# Side-chain edits in a minibinder against sulfopyruvate decarboxylase subunit alpha

The surface that this binder covers on sulfopyruvate decarboxylase subunit alpha is largely helical. A glycine-rich stretch leaves the target's backbone exposed among hydrophobic side chains, a second helical segment extends the patch, and the adjoining strands and loops contribute arginines. All structures and outcomes described here are computed predictions that have not been verified by experiment.

Target sequence: MTDPSWAKHLADILRRNGIRMFATVPDYIVSHVLEHLTADAECRVVTVTREEEGVGLLSGAWLGGRRGALLMQNSGLGNSVNALASLNVASQIPIVLVVSHRGDLGEFNPAQVPMGQAAGPILDALGIRWIKPSSVAELEAQGDGLVKLAYTRRLPVAVLLPPELTGGKQG

Starting minibinder, 73 residues: MSFISDLKLKVKQYLKQVEDELNEEDSGLSKEELHAKFGKDLYDITKDVSKKHGKPLSGMLVSFVISYFNVDF

The binder engages this surface through its first and third helices. On helix 1, I4, L7, K8 and V11 gather around target L63, while S5 hydrogen-bonds to target R154 and K12 rests against target G64 and G65. On helix 3, L61, F64, V65 and Y68 cover a surface that includes target G56, G60, L63 and L87, and the backbone of V71 hydrogen-bonds to target R44. Each variant is compared with the baseline, meaning the best design up to that point.

## D72→E

Binder D72, at the end of helix 3, makes only glancing contact with target R44 and R66. D72→E makes predicted binding much stronger. The glutamate forms a salt bridge with target R66, and binder Y68 gains contact with target L57. Since the charge is unchanged, the benefit probably comes from reach: an extra methylene brings the carboxylate close enough to pair with the arginine. The edit enters the baseline.

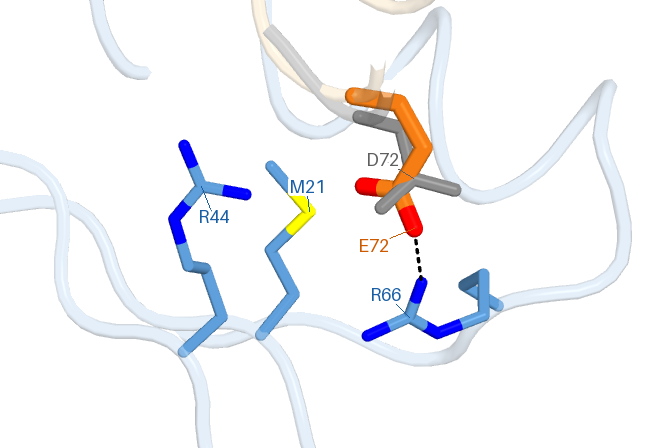
D72→E beside target M21, R44 and R66, with the old side chain in gray, the new one in orange and target residues in blue. The close-ups each come from a single predicted structure, whose polar contacts are dashed; the discussion ignores those that don't recur across predictions.

## L15→A

Binder L15, on helix 1, lies against the target's loop residue G64. When L15→A is modeled, the stability of the complex is essentially unaffected. Alanine keeps no steady contact with the target, and binder Y68 trades its contact with target L57 for one with G64. The leucine's packing therefore seems to contribute little, or to be offset by the tyrosine's new contact. The baseline retains L15.

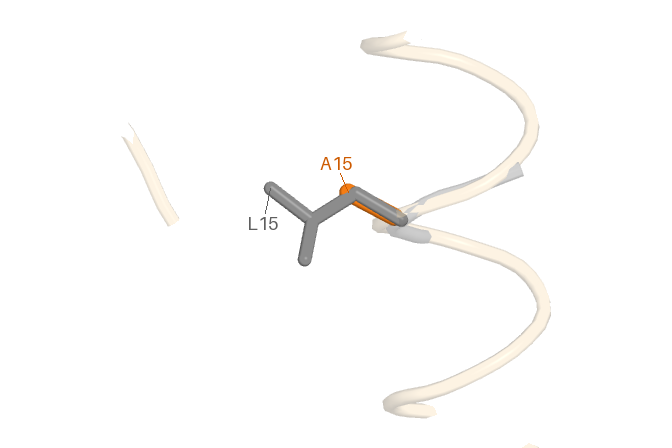
L15→A, with the earlier binder superimposed on the new pose and no target residue near enough to be drawn.

## I4→V and L7→F

This variant combines I4→V and L7→F on helix 1, where I4 touches target L63, S91 and I93, and L7 also meets L63. Next to the baseline, the variant is predicted to bind far worse. It has no reliable placement on the target, so its contacts cannot be assigned. Valine may be too short to fill the isoleucine's place, or phenylalanine too bulky to fit beside target L63, but the effects cannot be separated. Neither edit is kept.

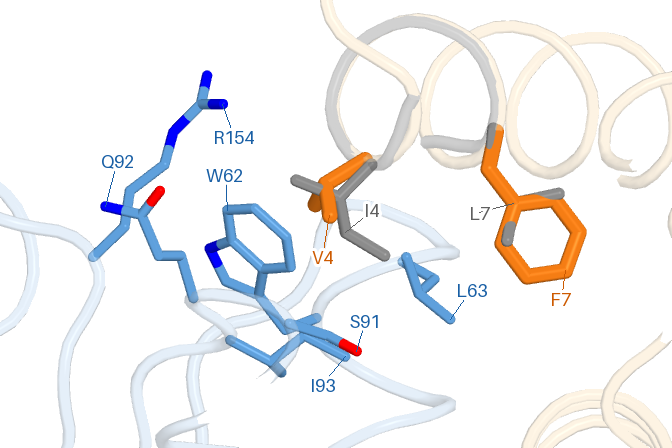
I4→V and L7→F with target W62, L63, S91, Q92, I93 and R154.

## K8→F

Binder K8 extends from helix 1 to lie against target W62 and L63. K8→F likely disfavors complex formation, and by a wide margin. The modeled pose is too uncertain to show what the phenylalanine touches. Lysine offers a flexible hydrocarbon stem with a charged tip that can remain in water, and a rigid, nonpolar ring may be unable to fit in the same way. K8 stays in the baseline.

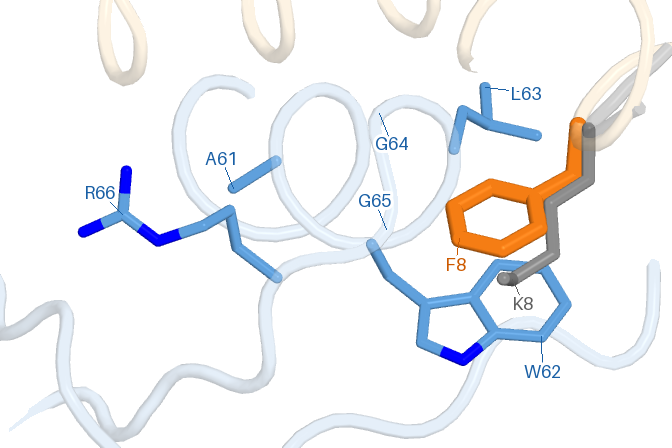
K8→F superimposed on the baseline pose, with target residues A61 through R66.

## V65→G

In the baseline, V65 on binder helix 3 only grazes target G60 and L63. With V65→G, computed binding comes out far weaker than for the baseline. Glycine retains a marginal contact with target G60, and binder L15 loses its contact with target G64. These small changes do not explain so large an effect. One possibility is that glycine, which favors helices poorly and has no side chain to pack, loosens helix 3 or its seating against helix 1. The edit is not carried forward.

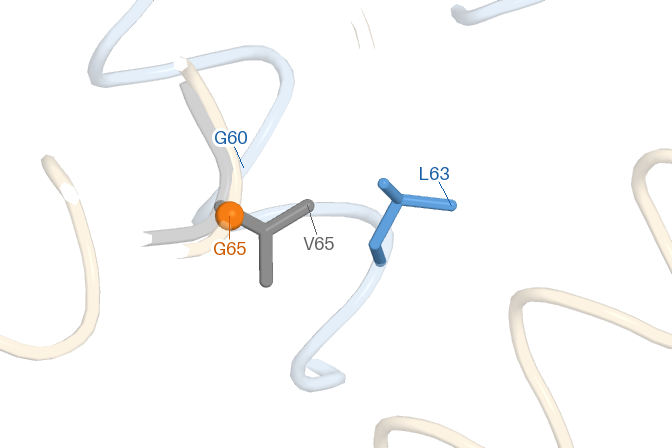
V65→G beside target G60 and L63.

## F64→A

Binder F64, on helix 3, sets its ring against target G56 and L87. F64→A makes binding much stronger in the prediction. Alanine touches target G56 and S59, and contacts also change elsewhere: binder K8 gains a hydrogen bond to the backbone of target W62, binder M60 reaches target A83, and binder Y68 meets target G64, which binder L15 no longer touches.

A glycine in the target helix allows a partner to approach closely, provided the opposing side chain is small. The phenylalanine probably acts as a spacer, and removing it lets the binder settle onto the surface. A64 joins E72 in the baseline.

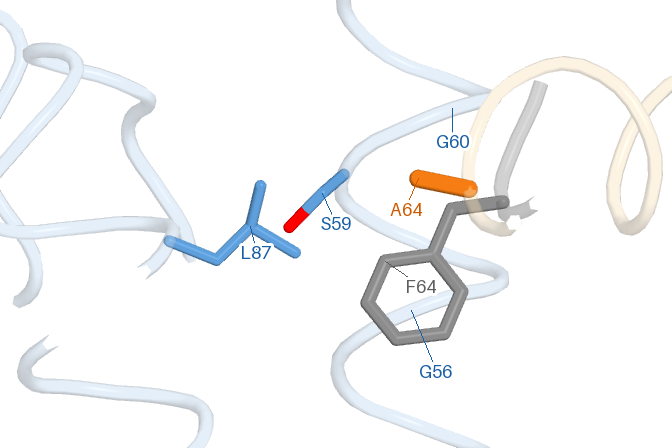
F64→A with target G56, S59, G60 and L87.

## L7→R

Binder L7 belongs to the helix 1 cluster around target L63. When L7→R is modeled, the complex is severely destabilized. No dependable binding pose emerges, so the cause can only be inferred. A long, charged side chain may be hard to accommodate against the target's leucine, and a positive charge may also be unwelcome at a site bordered by arginines. The baseline keeps L7.

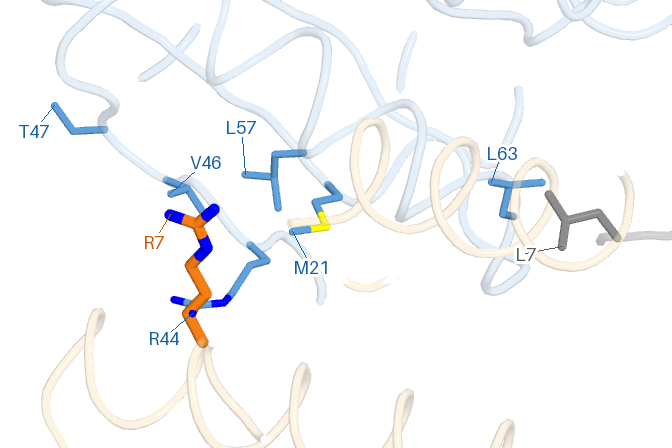
L7→R superimposed on the baseline pose, with target M21, R44, V46, T47, L57 and L63.

## A64→I

Binder A64 faces G56 and S59 of the target helix. Relative to the baseline, the A64→I variant is expected to bind worse. Isoleucine itself touches more of the target, adding G60, L63 and L87. However, binder K8 loses its hydrogen bond to target W62, and binder M60 and L61 lose their contacts with target A83 and L87, respectively. As with phenylalanine, bulk here appears to gain local contact at the expense of the wider interface. A64 is retained.

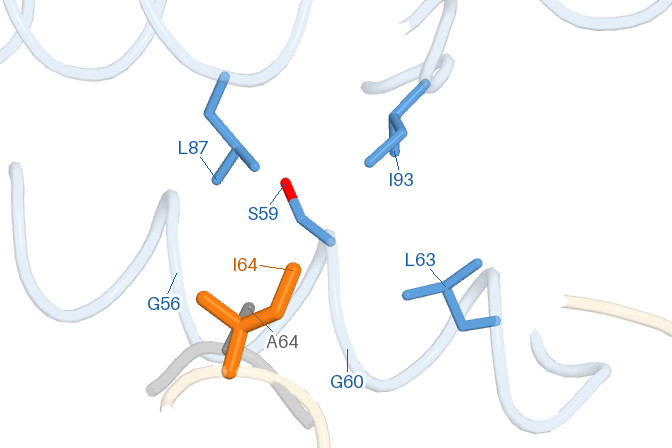
A64→I among target G56, S59, G60, L63, L87 and I93.

## L15→K and V71→A

This variant pairs L15→K on helix 1 with V71→A on helix 3. In the baseline, L15 only brushes target G64, while V71 touches target L57 and hydrogen-bonds through its backbone to target R44. Together, the edits likely favor complex formation.

K15 forms a hydrogen bond to the backbone of target G64, and A71 preserves the backbone bond to target R44. Some packing disappears: binder positions 68 and 71 no longer touch target L57, binder A64 leaves target S59, and binder E72 leaves target M21. Lysine's amino group suits an exposed loop carbonyl, and alanine may ease the fit at the end of helix 3, but neither edit is tested alone and neither can take the credit. Both enter the baseline.

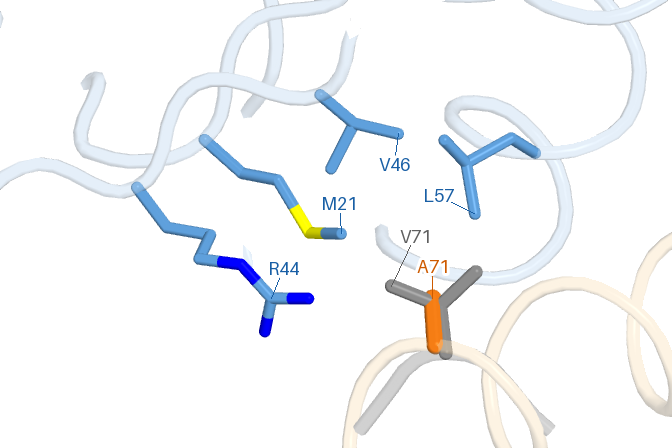
V71→A with target M21, R44, V46 and L57.

## V65→I

Binder V65 now rests against target L63. With V65→I, predicted binding comes out about equal to that of the baseline. Isoleucine keeps the same contact, while binder M60 loses touch with target L87. Taken with the glycine variant, this suggests that the position benefits from a hydrophobic side chain but gains nothing from a carbon beyond valine. V65 remains.

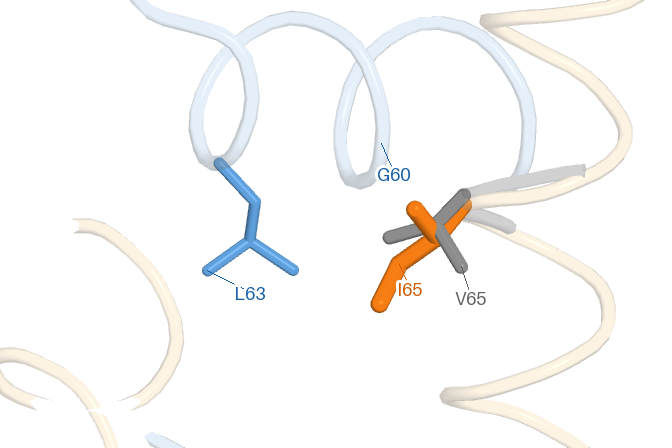
V65→I beside target G60 and L63.

## L7→Q

Binder L7 still has target L63 as its partner. L7→Q makes no appreciable difference to modeled binding. Glutamine also lies against L63, presumably through its methylene groups. A fully hydrophobic residue thus seems unnecessary, and arginine's poor result, obtained on an earlier baseline, more plausibly reflects charge or length than polarity alone. The baseline is unchanged.

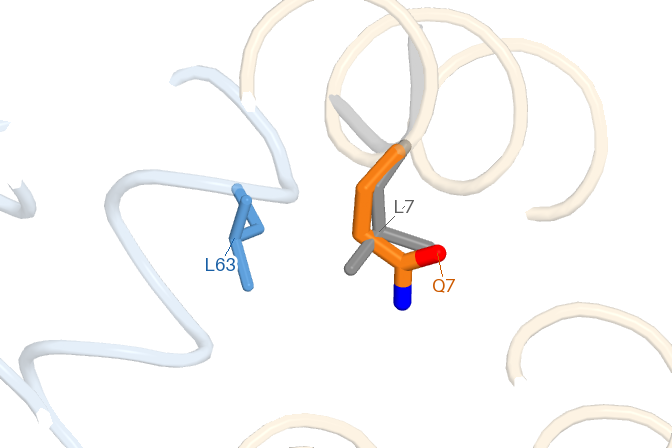
L7→Q next to target L63.

## L61→Q

Binder L61, on helix 3, makes a hydrophobic contact with target L87. When L61→Q is modeled, the complex is about as stable as before. Glutamine gives up that contact and hydrogen-bonds to target S91. Because this part of the target offers both nonpolar and polar partners, one interaction may roughly compensate for the other. L61 stays in place.

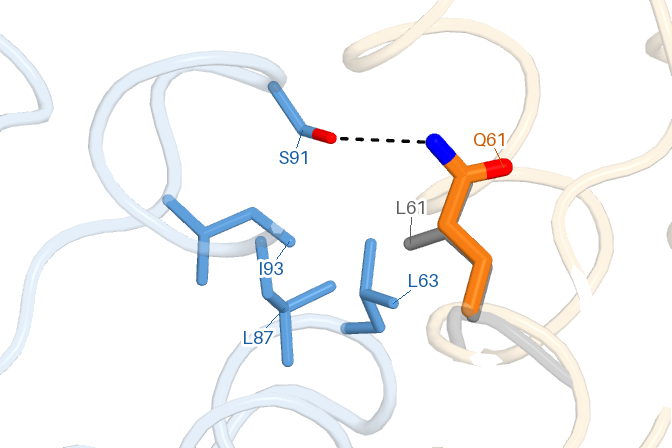
L61→Q with target L63, L87, S91 and I93.

## K8→R

Binder K8 lies along target W62 and L63 and hydrogen-bonds to the W62 backbone. Next to the baseline, the K8→R variant is predicted to bind about equally well. Arginine preserves these interactions, although it places its positive charge near target R154. Unlike phenylalanine, it shares lysine's flexible stem and hydrogen-bonding tip, which probably explains the tolerance. Any repulsion from R154 is either small or compensated. The baseline keeps K8.

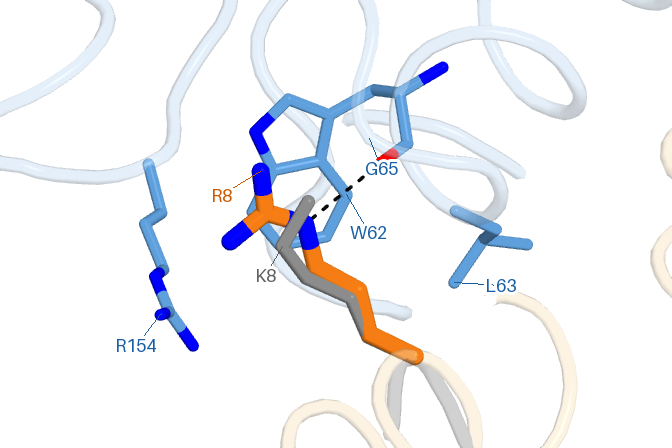
K8→R with target W62, L63, G65 and R154.

## A64→S

Binder A64 sits against target G56 in the current baseline. A64→S likely leaves complex formation unaffected. Serine maintains the contact and adds a hydrogen bond to the G56 backbone, whose value may be canceled by the cost of removing water from the hydroxyl. Alongside the results for phenylalanine and isoleucine, this points to small size as the main requirement. The edit is not adopted.

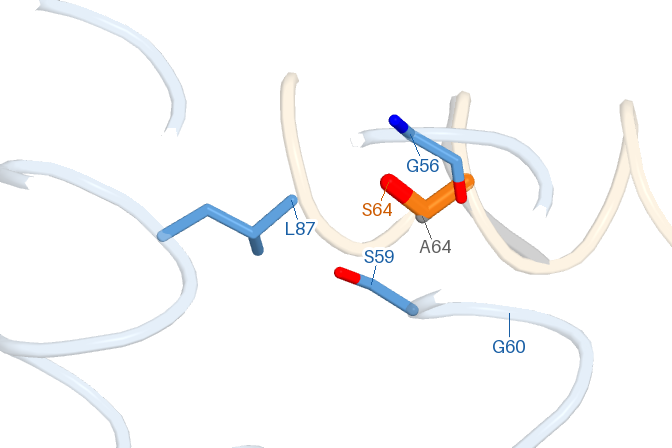
A64→S with target G56, S59, G60 and L87.

## S5→E and V11→T

The edits S5→E and V11→T both fall on helix 1, where S5 hydrogen-bonds to target R154 and V11 touches target L63. With this pair, computed binding comes out level with the baseline. Glutamate lies against R154 and forms a salt bridge with it, while threonine, similar in shape to valine, keeps the L63 contact. Each edit may be neutral, or a gain from one may mask a loss from the other. Neither is carried forward.

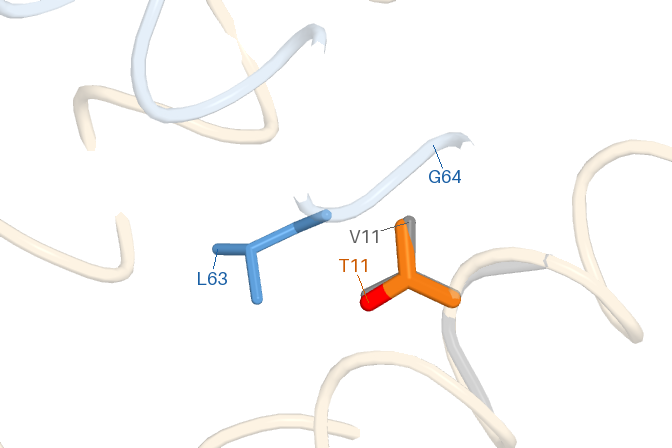
V11→T beside target L63 and G64.

## The design with L15→K, F64→A, V71→A and D72→E

The best design of the series carries these four edits. It is predicted to bind far better than the starting design, and its interface is modeled with confidence.

Final sequence: MSFISDLKLKVKQYKKQVEDELNEEDSGLSKEELHAKFGKDLYDITKDVSKKHGKPLSGMLVSAVISYFNAEF

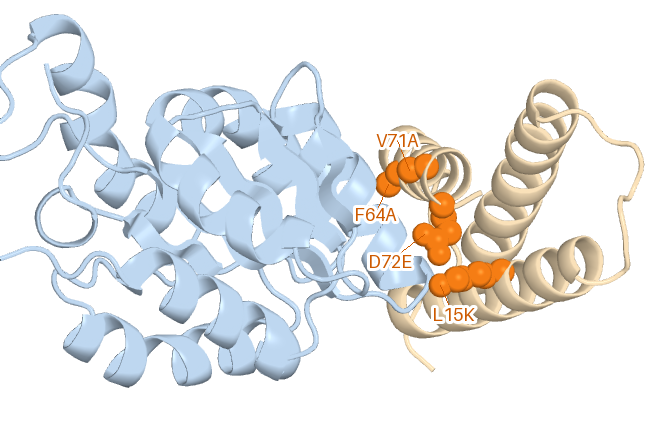
The whole final complex, with the target in pale blue, the binder in pale orange and the side chains that differ from the start as orange spheres.

The predictions favor a binder that surrounds target L63 and lies close against the glycine-rich helix. Binder I4, L7, K8, V11 and V65 enclose that leucine, M60 and L61 cover target L87, and Y68 spans target M21, G60, A61, G64 and R66. Within this core, binder position 64 is best kept small, as alanine or serine, and position 65 suits valine or isoleucine. Positions 7 and 61 each accept leucine or glutamine.

Around the core, the favored side chains are long enough to reach polar partners: glutamate at binder position 72 for target R66, and lysine or arginine at position 8 for the backbone of target W62. Lysine at position 15, bonded to the backbone of target G64, is favored in combination with alanine at position 71, whose own backbone engages target R44.

The predictions argue against bulk at binder position 64, glycine at 65, phenylalanine at 8, arginine at 7, and the pairing of valine at 4 with phenylalanine at 7. On this surface, an added contact is not in itself enough to improve predicted binding, and the fit of the whole interface appears to matter more.